Student: The target is a thiamine phosphate synthase/TenI domain-containing protein from Candidatus Pelagibacterales: MPKNIALIYRNYEKKPSKLLITKIRNYCKKREIKFYLANNYKMAVNLNLDGVYLPSFNKQIIFNIFSKRKNFLVLGSAHNIQEIITKQKQGCKLIFLAPIFKVNKKKHFLGINKFNQLSVNKKINFIALGGINNLNIKKINLLNCYGFAGISWIKKNGLRKLRPFLNCLNLQ

The starting design is a 71-residue minibinder: SEEKKYKLAEKASELLSKGEEGLEEYKKLSPEEKKYYIALKKFHSGDDDGEDTPEEEKIRKEFVRLYKARN

Predicted complex (target, then binder):
């Protein structure tokens, strides 16, 4: 396993409960794993999480009430240059470019060349996301990326029921 | 119509992207437009200040579905 692992909880169908997120936070603290919550930025701040993950559909500008939190990281996801600009405006320090590989038969994907074209801006750390599996994982070496993420990669015990909603972030 | 619903959600998203200026524009919105703005703002914040109404939950779920279909 990469030594810089983080977890992201994502469930857009059901609002996450404070109790559930606190349980995951405590699990992560015991293991020195960074923990981010998707979307729900007030809950992320109120529970003292390591940061928030802003999906591409969340274009909301967060007022300055969060600017004083030095160890709170804002992550974002993007599919194209327009969304990258939005995530920069929102203050994202890490941007997930997705999907890097084919996710289903009907969806477009970036591929190595487009990922590298979008990630040419050296002031932003880009993370590869989408379609990564055992057959193509070695192709990550061809990307100019800060890390990669997989939705179904959690192998740790203690969080098994949460696997559909947890994503493992592997920083290089 | 799904097209109208998506346009309402897009307008809400645009205003949320404007910060303080978007809040001033919110005050001028129709009641229907305000419902979409409130629902998406609640969706993004995750605050426990109040439970989503059934209508707000419906707006959130439909927005996610329509967004996924376009991306």
């Amino acid at each position: 396993m990469p030594k810089n692992i983080a977890l992201i909880y994502r469930n857009y169908e059901k609002k996450p409960s404070k109790l559930l997120i606190t349980k995951i936070r405590n699990y992560c603290k015991k293991r020195e794993i960074k923990f981010y919550l998707a979307n729900n930025y007030k809950m992320a701040v109120n529970l003292n999480l390591d940061g928030v993950y802003l999906p591409s559909f969340n274009k909301q500008i967060i007022f300055n009430i969060f600017s004083k939190r030095k160890n709170f990281l804002v992550l974002g996801s993007a599919h194209n240059i327009q969304e990258i600009i939005t995530k920069q405006k929102q203050g994202c320090k890490l941007i997930f470019l997705a999907p890097i590989f084919k996710v289903n038969k009907k969806k477009h994907f970036l591929g190595i060349n487009k990922f590298n074209q979008l990630s040419v801006n050296k002031k932003i750390n880009f993370i590869a996301l989408g379609g990564i599996n055992n057959l193509n994982i070695k192709k990550i070496n061809l990307l100019n990326c800060y890390g990669f993420a997989g939705i179904s990669w959690i192998k740790k015990n203690g969080l098994r029921k949460l696997r559909p909603f947890l994503n493992c972030l592997n920083l290089q | 119509s799904e097209e109208k619903k998506y346009k309402l959600a897009e307008k809400a998203s645009e205003l949320l992207s404007k910060g303080e200026e978007g809040l001033e524009e919110y005050k001028k919105l129709s009641p229907e437009e305000k419902k979409y703005y409130i629902a998406l703002k609640k969706f993004h914040s995750g605050d426990d200040d109040g439970e989503d109404t059934p209508e707000e939950e419906k707006i959130r779920k439909e927005f996610v579905r329509l967004y996924k279909a376009r991306n």

How does it sit on the target?

Tutor: Every structure and outcome here is predicted rather than measured. The binder's third helix sets Phe43 against target Tyr12 and Phe57, while binder His44 and Ser45 make backbone hydrogen bonds around target Tyr41. From the fourth helix, binder Phe63 and Tyr67 also meet target Phe57. In the first helix, binder Leu16 and Ser17 lie along the target loop from Lys59 to Ile61.

Student: What does Tyr67Leu do in the binder?

Tutor: It is predicted to be neutral. Leucine still rests against target Phe57 but gives up tyrosine's hydrogen bonds to target Ser56 and Glu83, suggesting that the hydroxyl is dispensable. The starting design stays.

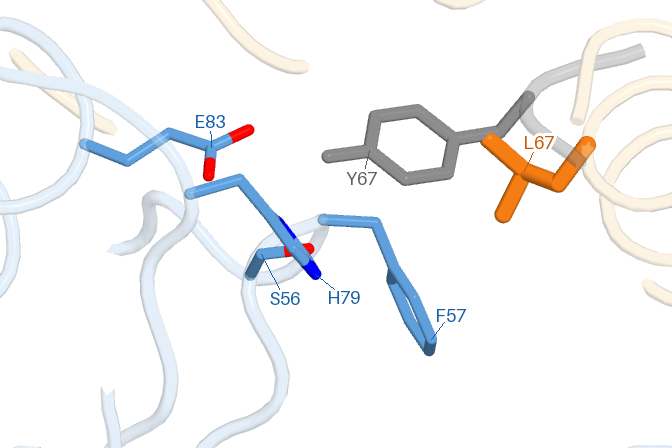
Tyr67Leu, with the old side chain gray, the new one orange, and target Ser56, Phe57, His79 and Glu83 blue. In every panel, a dashed line is a polar contact in that particular model; the text counts only contacts that most of the models share.

Student: And Asp47Met, in the loop after the third helix?

Tutor: The prediction is neutral here too. Aspartate's salt bridge with target Lys42 gives way to methionine lying against target Lys42, Met43 and Asn46. That looks like an even trade, and it is not kept.

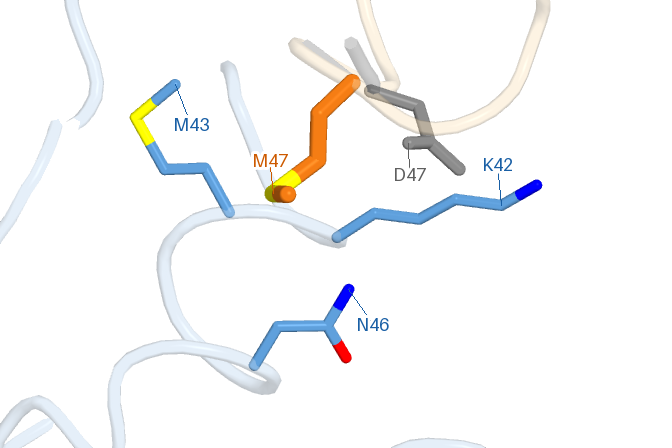
Asp47Met beside target Lys42, Met43 and Asn46.

Student: What about Lys41Arg together with Lys61Arg?

Tutor: The pair is predicted to be beneficial and gives the best design so far. In the third helix, binder residue 41 only grazes target Gln60 either way. In the fourth, Arg61 hydrogen-bonds to the backbone of target Glu13, which lysine hardly reaches. Arginine's longer reach may help, but neither change is tested alone.

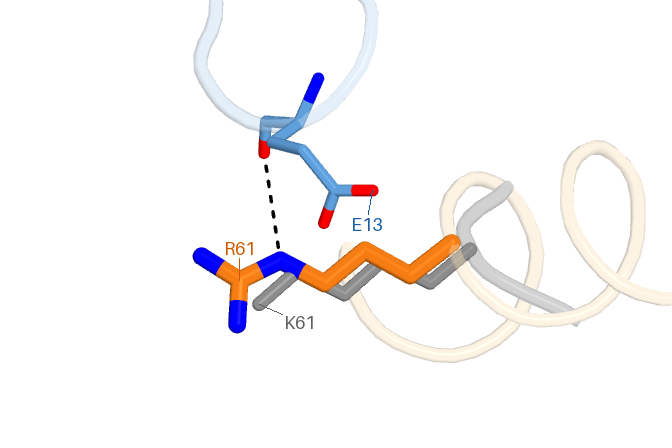
Lys61Arg beside target Glu13.

Student: With those arginines in place, how does Asp47Gln fare?

Tutor: It is predicted to be beneficial and is carried forward. Binder residue 47 leaves its salt bridge with target Lys42, hydrogen-bonds to target Gln60 and Asn64, and rests against target Ile65. An amide can both donate and accept hydrogen bonds, which may suit this polar loop better than aspartate or methionine does. Binder His44 loses its bonds to target Asn39 through Tyr41 and bonds to target Asn58, while binder Ser45 gains a bond to target Gln60.

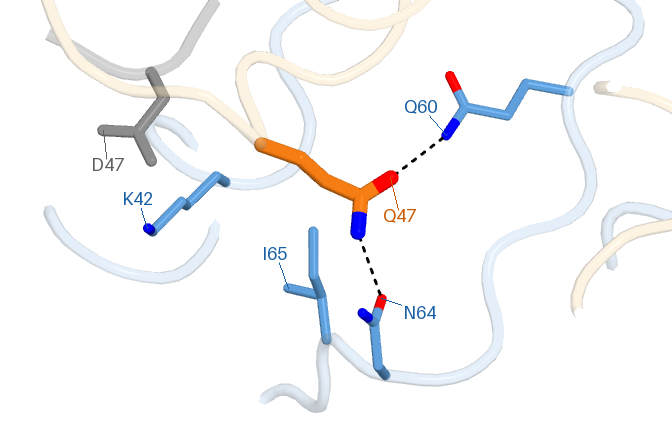
Asp47Gln, with the old binder overlaid on the new pose, near target Lys42, Gln60, Asn64 and Ile65.

Student: What happens with Leu16Val in the first helix?

Tutor: Against the best design so far, it is predicted to be strongly deleterious. Leucine lies against target Gln60 and makes a backbone hydrogen bond with target Ile61. Valine only skims that glutamine, the bond disappears, and the binder shifts. The shorter, beta-branched side chain probably makes a poorer anchor.

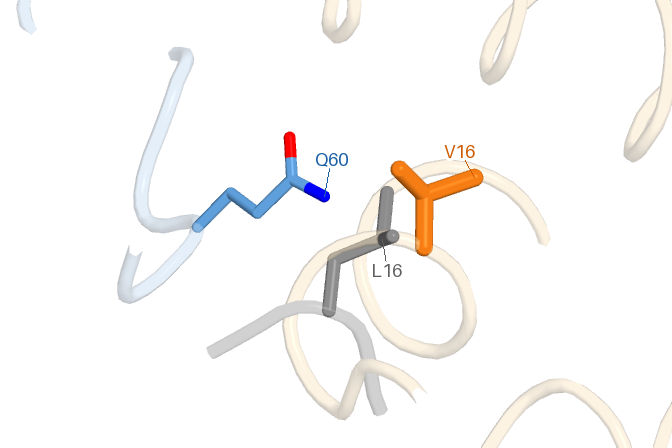
Leu16Val beside target Gln60.

Student: And Glu20Phe with Gly46Asn?

Tutor: Together they are predicted to be strongly deleterious. In the second helix, binder residue 20 loses its contact with target Phe63. In the binder loop, Asn46 brushes target Lys15, whereas glycine brushes target Asn40 and Lys42. The binder moves, and its Leu16 and Ser17 lose their hold. Either change could be responsible.

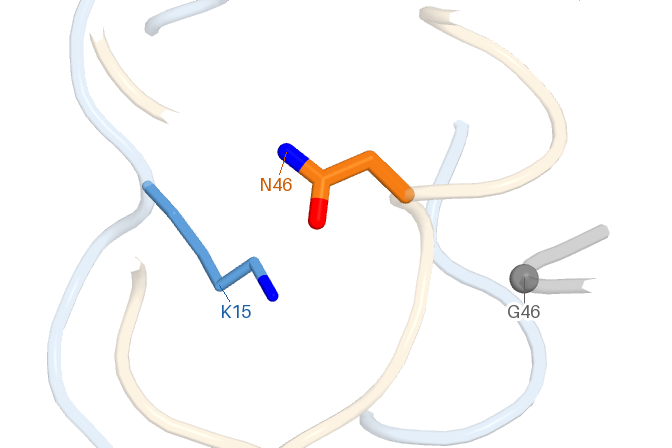
Gly46Asn near target Lys15, with the old binder overlaid on the new pose.

Student: How about Ser45Ile plus Asp52Ser?

Tutor: A large deleterious effect is predicted. Isoleucine touches target Gln60 but cannot replace serine's hydrogen bond to it, and the backbone bond to target Tyr41 goes. In the binder loop, Ser52 lacks aspartate's salt bridge to target Lys15, and Gln47 loses its hydrogen bonds. Added bulk and lost charge are both plausible causes.

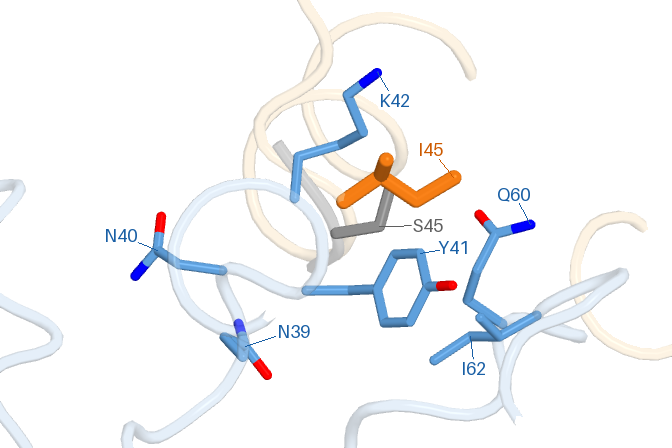
Ser45Ile among target Asn39, Asn40, Tyr41, Lys42, Gln60 and Ile62.

Student: What does Arg41Thr do?

Tutor: It is predicted to be deleterious, so arginine stays. Threonine loses only a glancing contact with target Gln60, but binder Ser45 and Gln47 also stop hydrogen-bonding to that residue. The effect may be indirect, perhaps because threonine suits a helix less well than arginine or lysine.

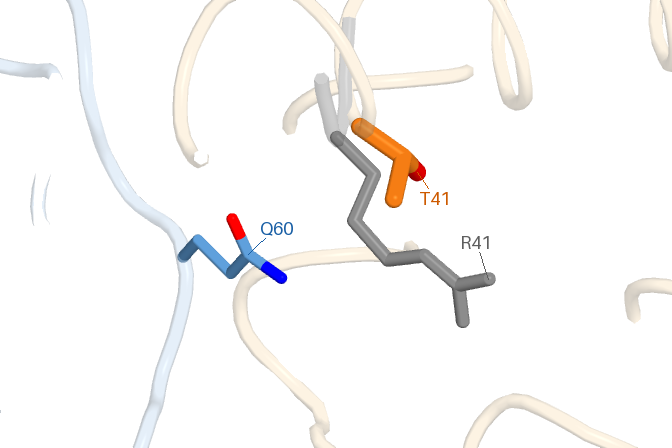
Arg41Thr beside target Gln60.

Student: And Asp48Tyr combined with Tyr67Arg?

Tutor: That combination is predicted to be strongly deleterious. In the binder loop, Tyr48 meets target Lys15, where aspartate has no lasting contact. Binder Arg67 stays against target Phe57 without the bond to target Ser56, and binder Phe43 loses target Tyr12. Since leucine is tolerated at 67, a charge beside the target's aromatic ring may be the trouble, though the loop change could also contribute.

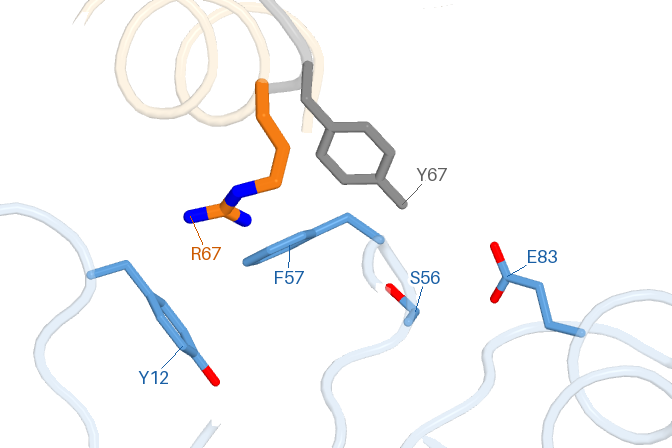
Tyr67Arg with target Tyr12, Ser56, Phe57 and Glu83.

Student: What comes of Asp49Ala with Glu57Ser?

Tutor: The predicted effect is deleterious. Alanine removes the binder loop's salt bridge to target Lys42, and serine in the fourth helix loses a faint contact with target Glu13. The salt bridge seems the likelier cost, but this design does not separate the changes.

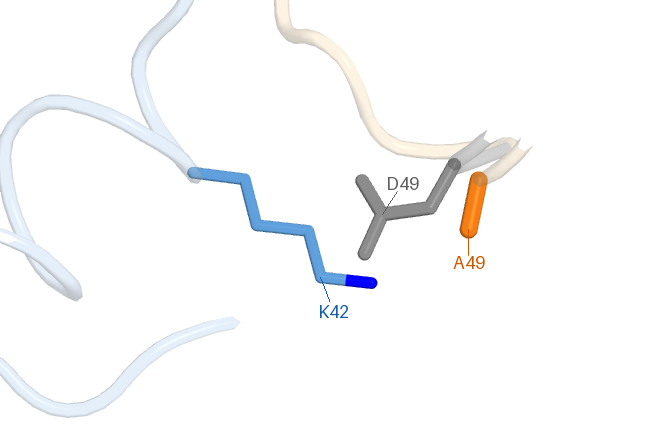
Asp49Ala beside target Lys42.

Student: How does Phe43Leu fare in the third helix?

Tutor: It is predicted to be strongly deleterious. Leucine still meets target Tyr12 and Phe57 and keeps the backbone hydrogen bond to target Asn39, so its own contacts do not explain the result. Nearby, binder Ser45 loses its backbone bonds to target Tyr41 and Lys42. The larger, flat ring may seat the helix in a way leucine cannot.

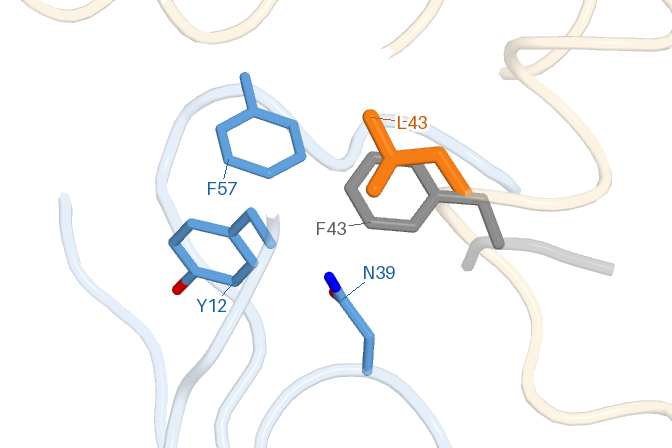
Phe43Leu with target Tyr12, Asn39 and Phe57.

Student: And Phe63Ile in the binder's fourth helix?

Tutor: Here, too, the prediction is strongly deleterious. Phenylalanine leans on target Phe57, whereas isoleucine makes no lasting target contact, probably for lack of reach. The salt bridge from binder Asp52 to target Lys15 also disappears.

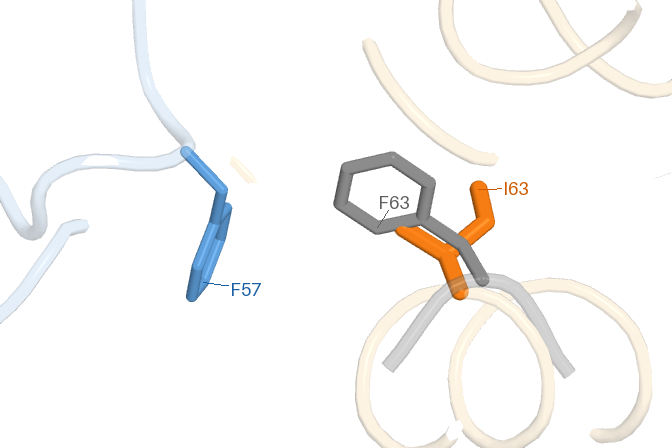
Phe63Ile beside target Phe57.

Student: What about Gly19Pro, between the first and second helices?

Tutor: It is predicted to be deleterious. Proline presses against target Ile61 and Phe63, which glycine only skims, but binder Gln47 loses target Asn64 and Ile65. A more rigid turn may gain local contact at the expense of the fit elsewhere.

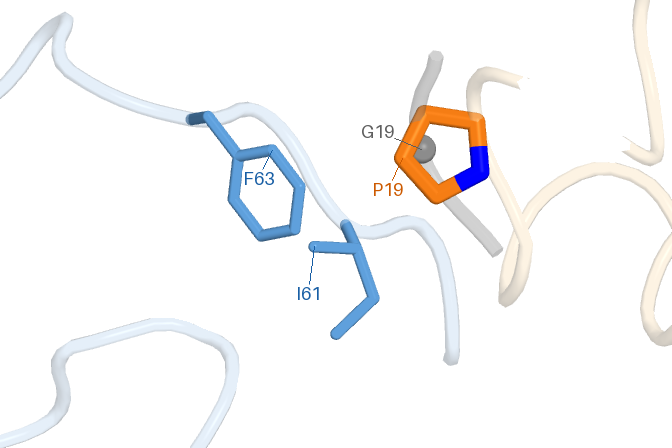
Gly19Pro beside target Ile61 and Phe63.

Student: How do Arg61Ile and Tyr67Trp do together?

Tutor: They are predicted to be neutral and are not kept. In the best design so far, binder Arg61 only grazes target Glu13, and isoleucine makes fuller contact. Tryptophan keeps target Phe57 but drops the bond to target Ser56. This fits a tolerance for hydrophobic side chains at 67, although the changes could offset each other.

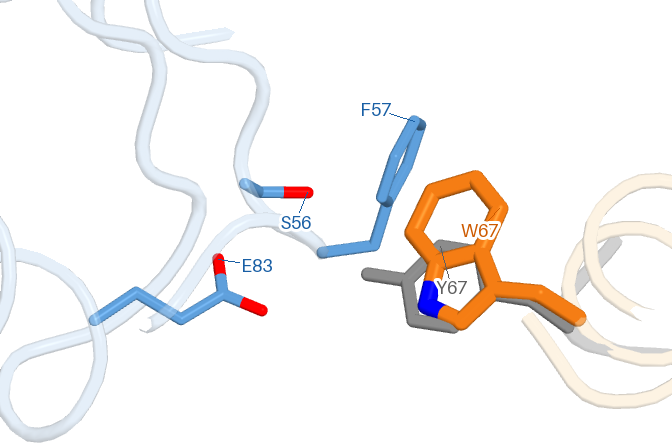
Tyr67Trp with target Ser56, Phe57 and Glu83.

Student: What does His44Phe do in the third helix?

Tutor: A strongly deleterious outcome is predicted. Like histidine, phenylalanine lies against target Phe57, Asn58 and Gln60, but its backbone bonds to target Asn40 instead of Asn58. Binder Phe43 loses its bond to target Asn39, and binder Gln47 its bonds to target Gln60 and Asn64. The bigger, nonpolar ring may disturb these largely polar surroundings.

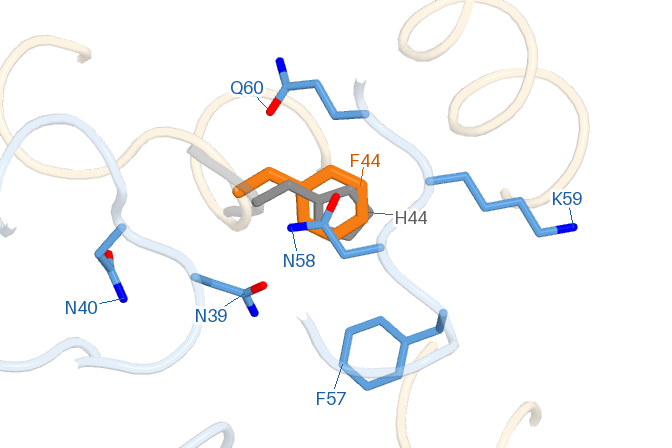
His44Phe among target Asn39, Asn40, Phe57, Asn58, Lys59 and Gln60.

Student: And Glu20Asp with Tyr67Lys?

Tutor: The pair is predicted to be strongly deleterious. The shorter binder Asp20 no longer holds target Phe63. Binder Lys67 still touches target Phe57 but lacks the bond to target Ser56. Lost contact at 20 and positive charge at 67 both echo earlier poor designs, but neither is isolated.

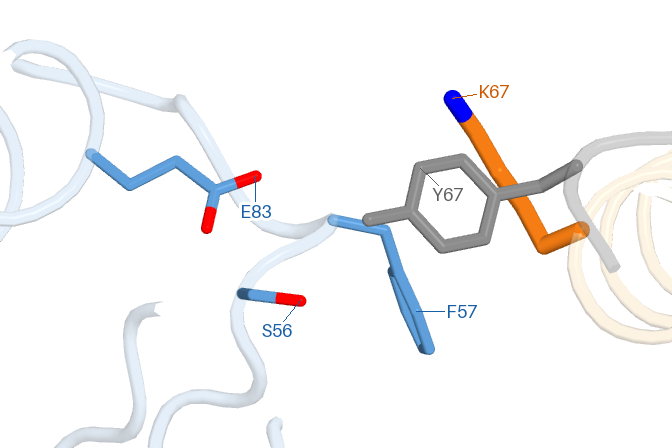
Tyr67Lys with target Ser56, Phe57 and Glu83.

Student: Which design is best overall?

Tutor: The one carrying Lys41Arg, Asp47Gln and Lys61Arg, which together are predicted to be strongly beneficial relative to the start: SEEKKYKLAEKASELLSKGEEGLEEYKKLSPEEKKYYIALRKFHSGQDDGEDTPEEEKIRREFVRLYKARN

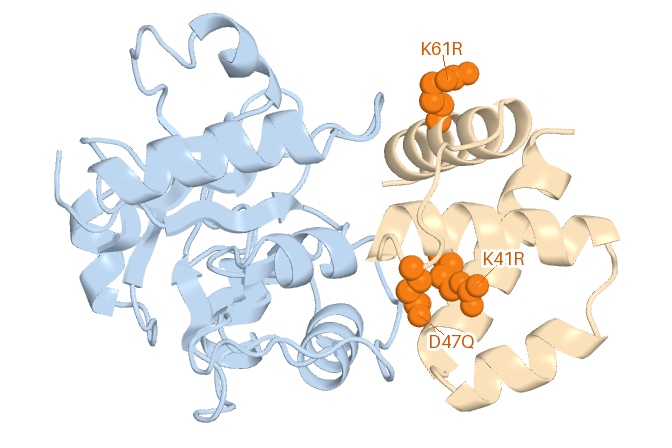
The whole final complex, with the target pale blue, the binder pale orange, and the side chains from Lys41Arg, Asp47Gln and Lys61Arg as orange spheres.

Student: What does this target want from a binder?

Tutor: The predictions favor aromatic rings at binder positions 43 and 63 against target Phe57, with 43 also meeting target Tyr12, and leucine at binder position 16 against target Gln60. They favor polar side chains around that glutamine: binder His44, a small Ser45, and Gln47 reaching on to target Asn64.

The binder's arginines at 41 and 61 are favored as a pair. Other paired changes tentatively support keeping binder Asp49 and Asp52 opposite target Lys42 and Lys15, and binder Glu20 against target Phe63. Binder position 67 appears to accept several hydrophobic side chains, while positive charge there is suspect.

The predictions argue against smaller side chains at binder positions 16, 43 and 63, and against proline at 19, threonine at 41 or phenylalanine at 44. Keeping or adding a local contact is often not enough when hydrogen bonds from binder residues 43 to 47 are lost in exchange.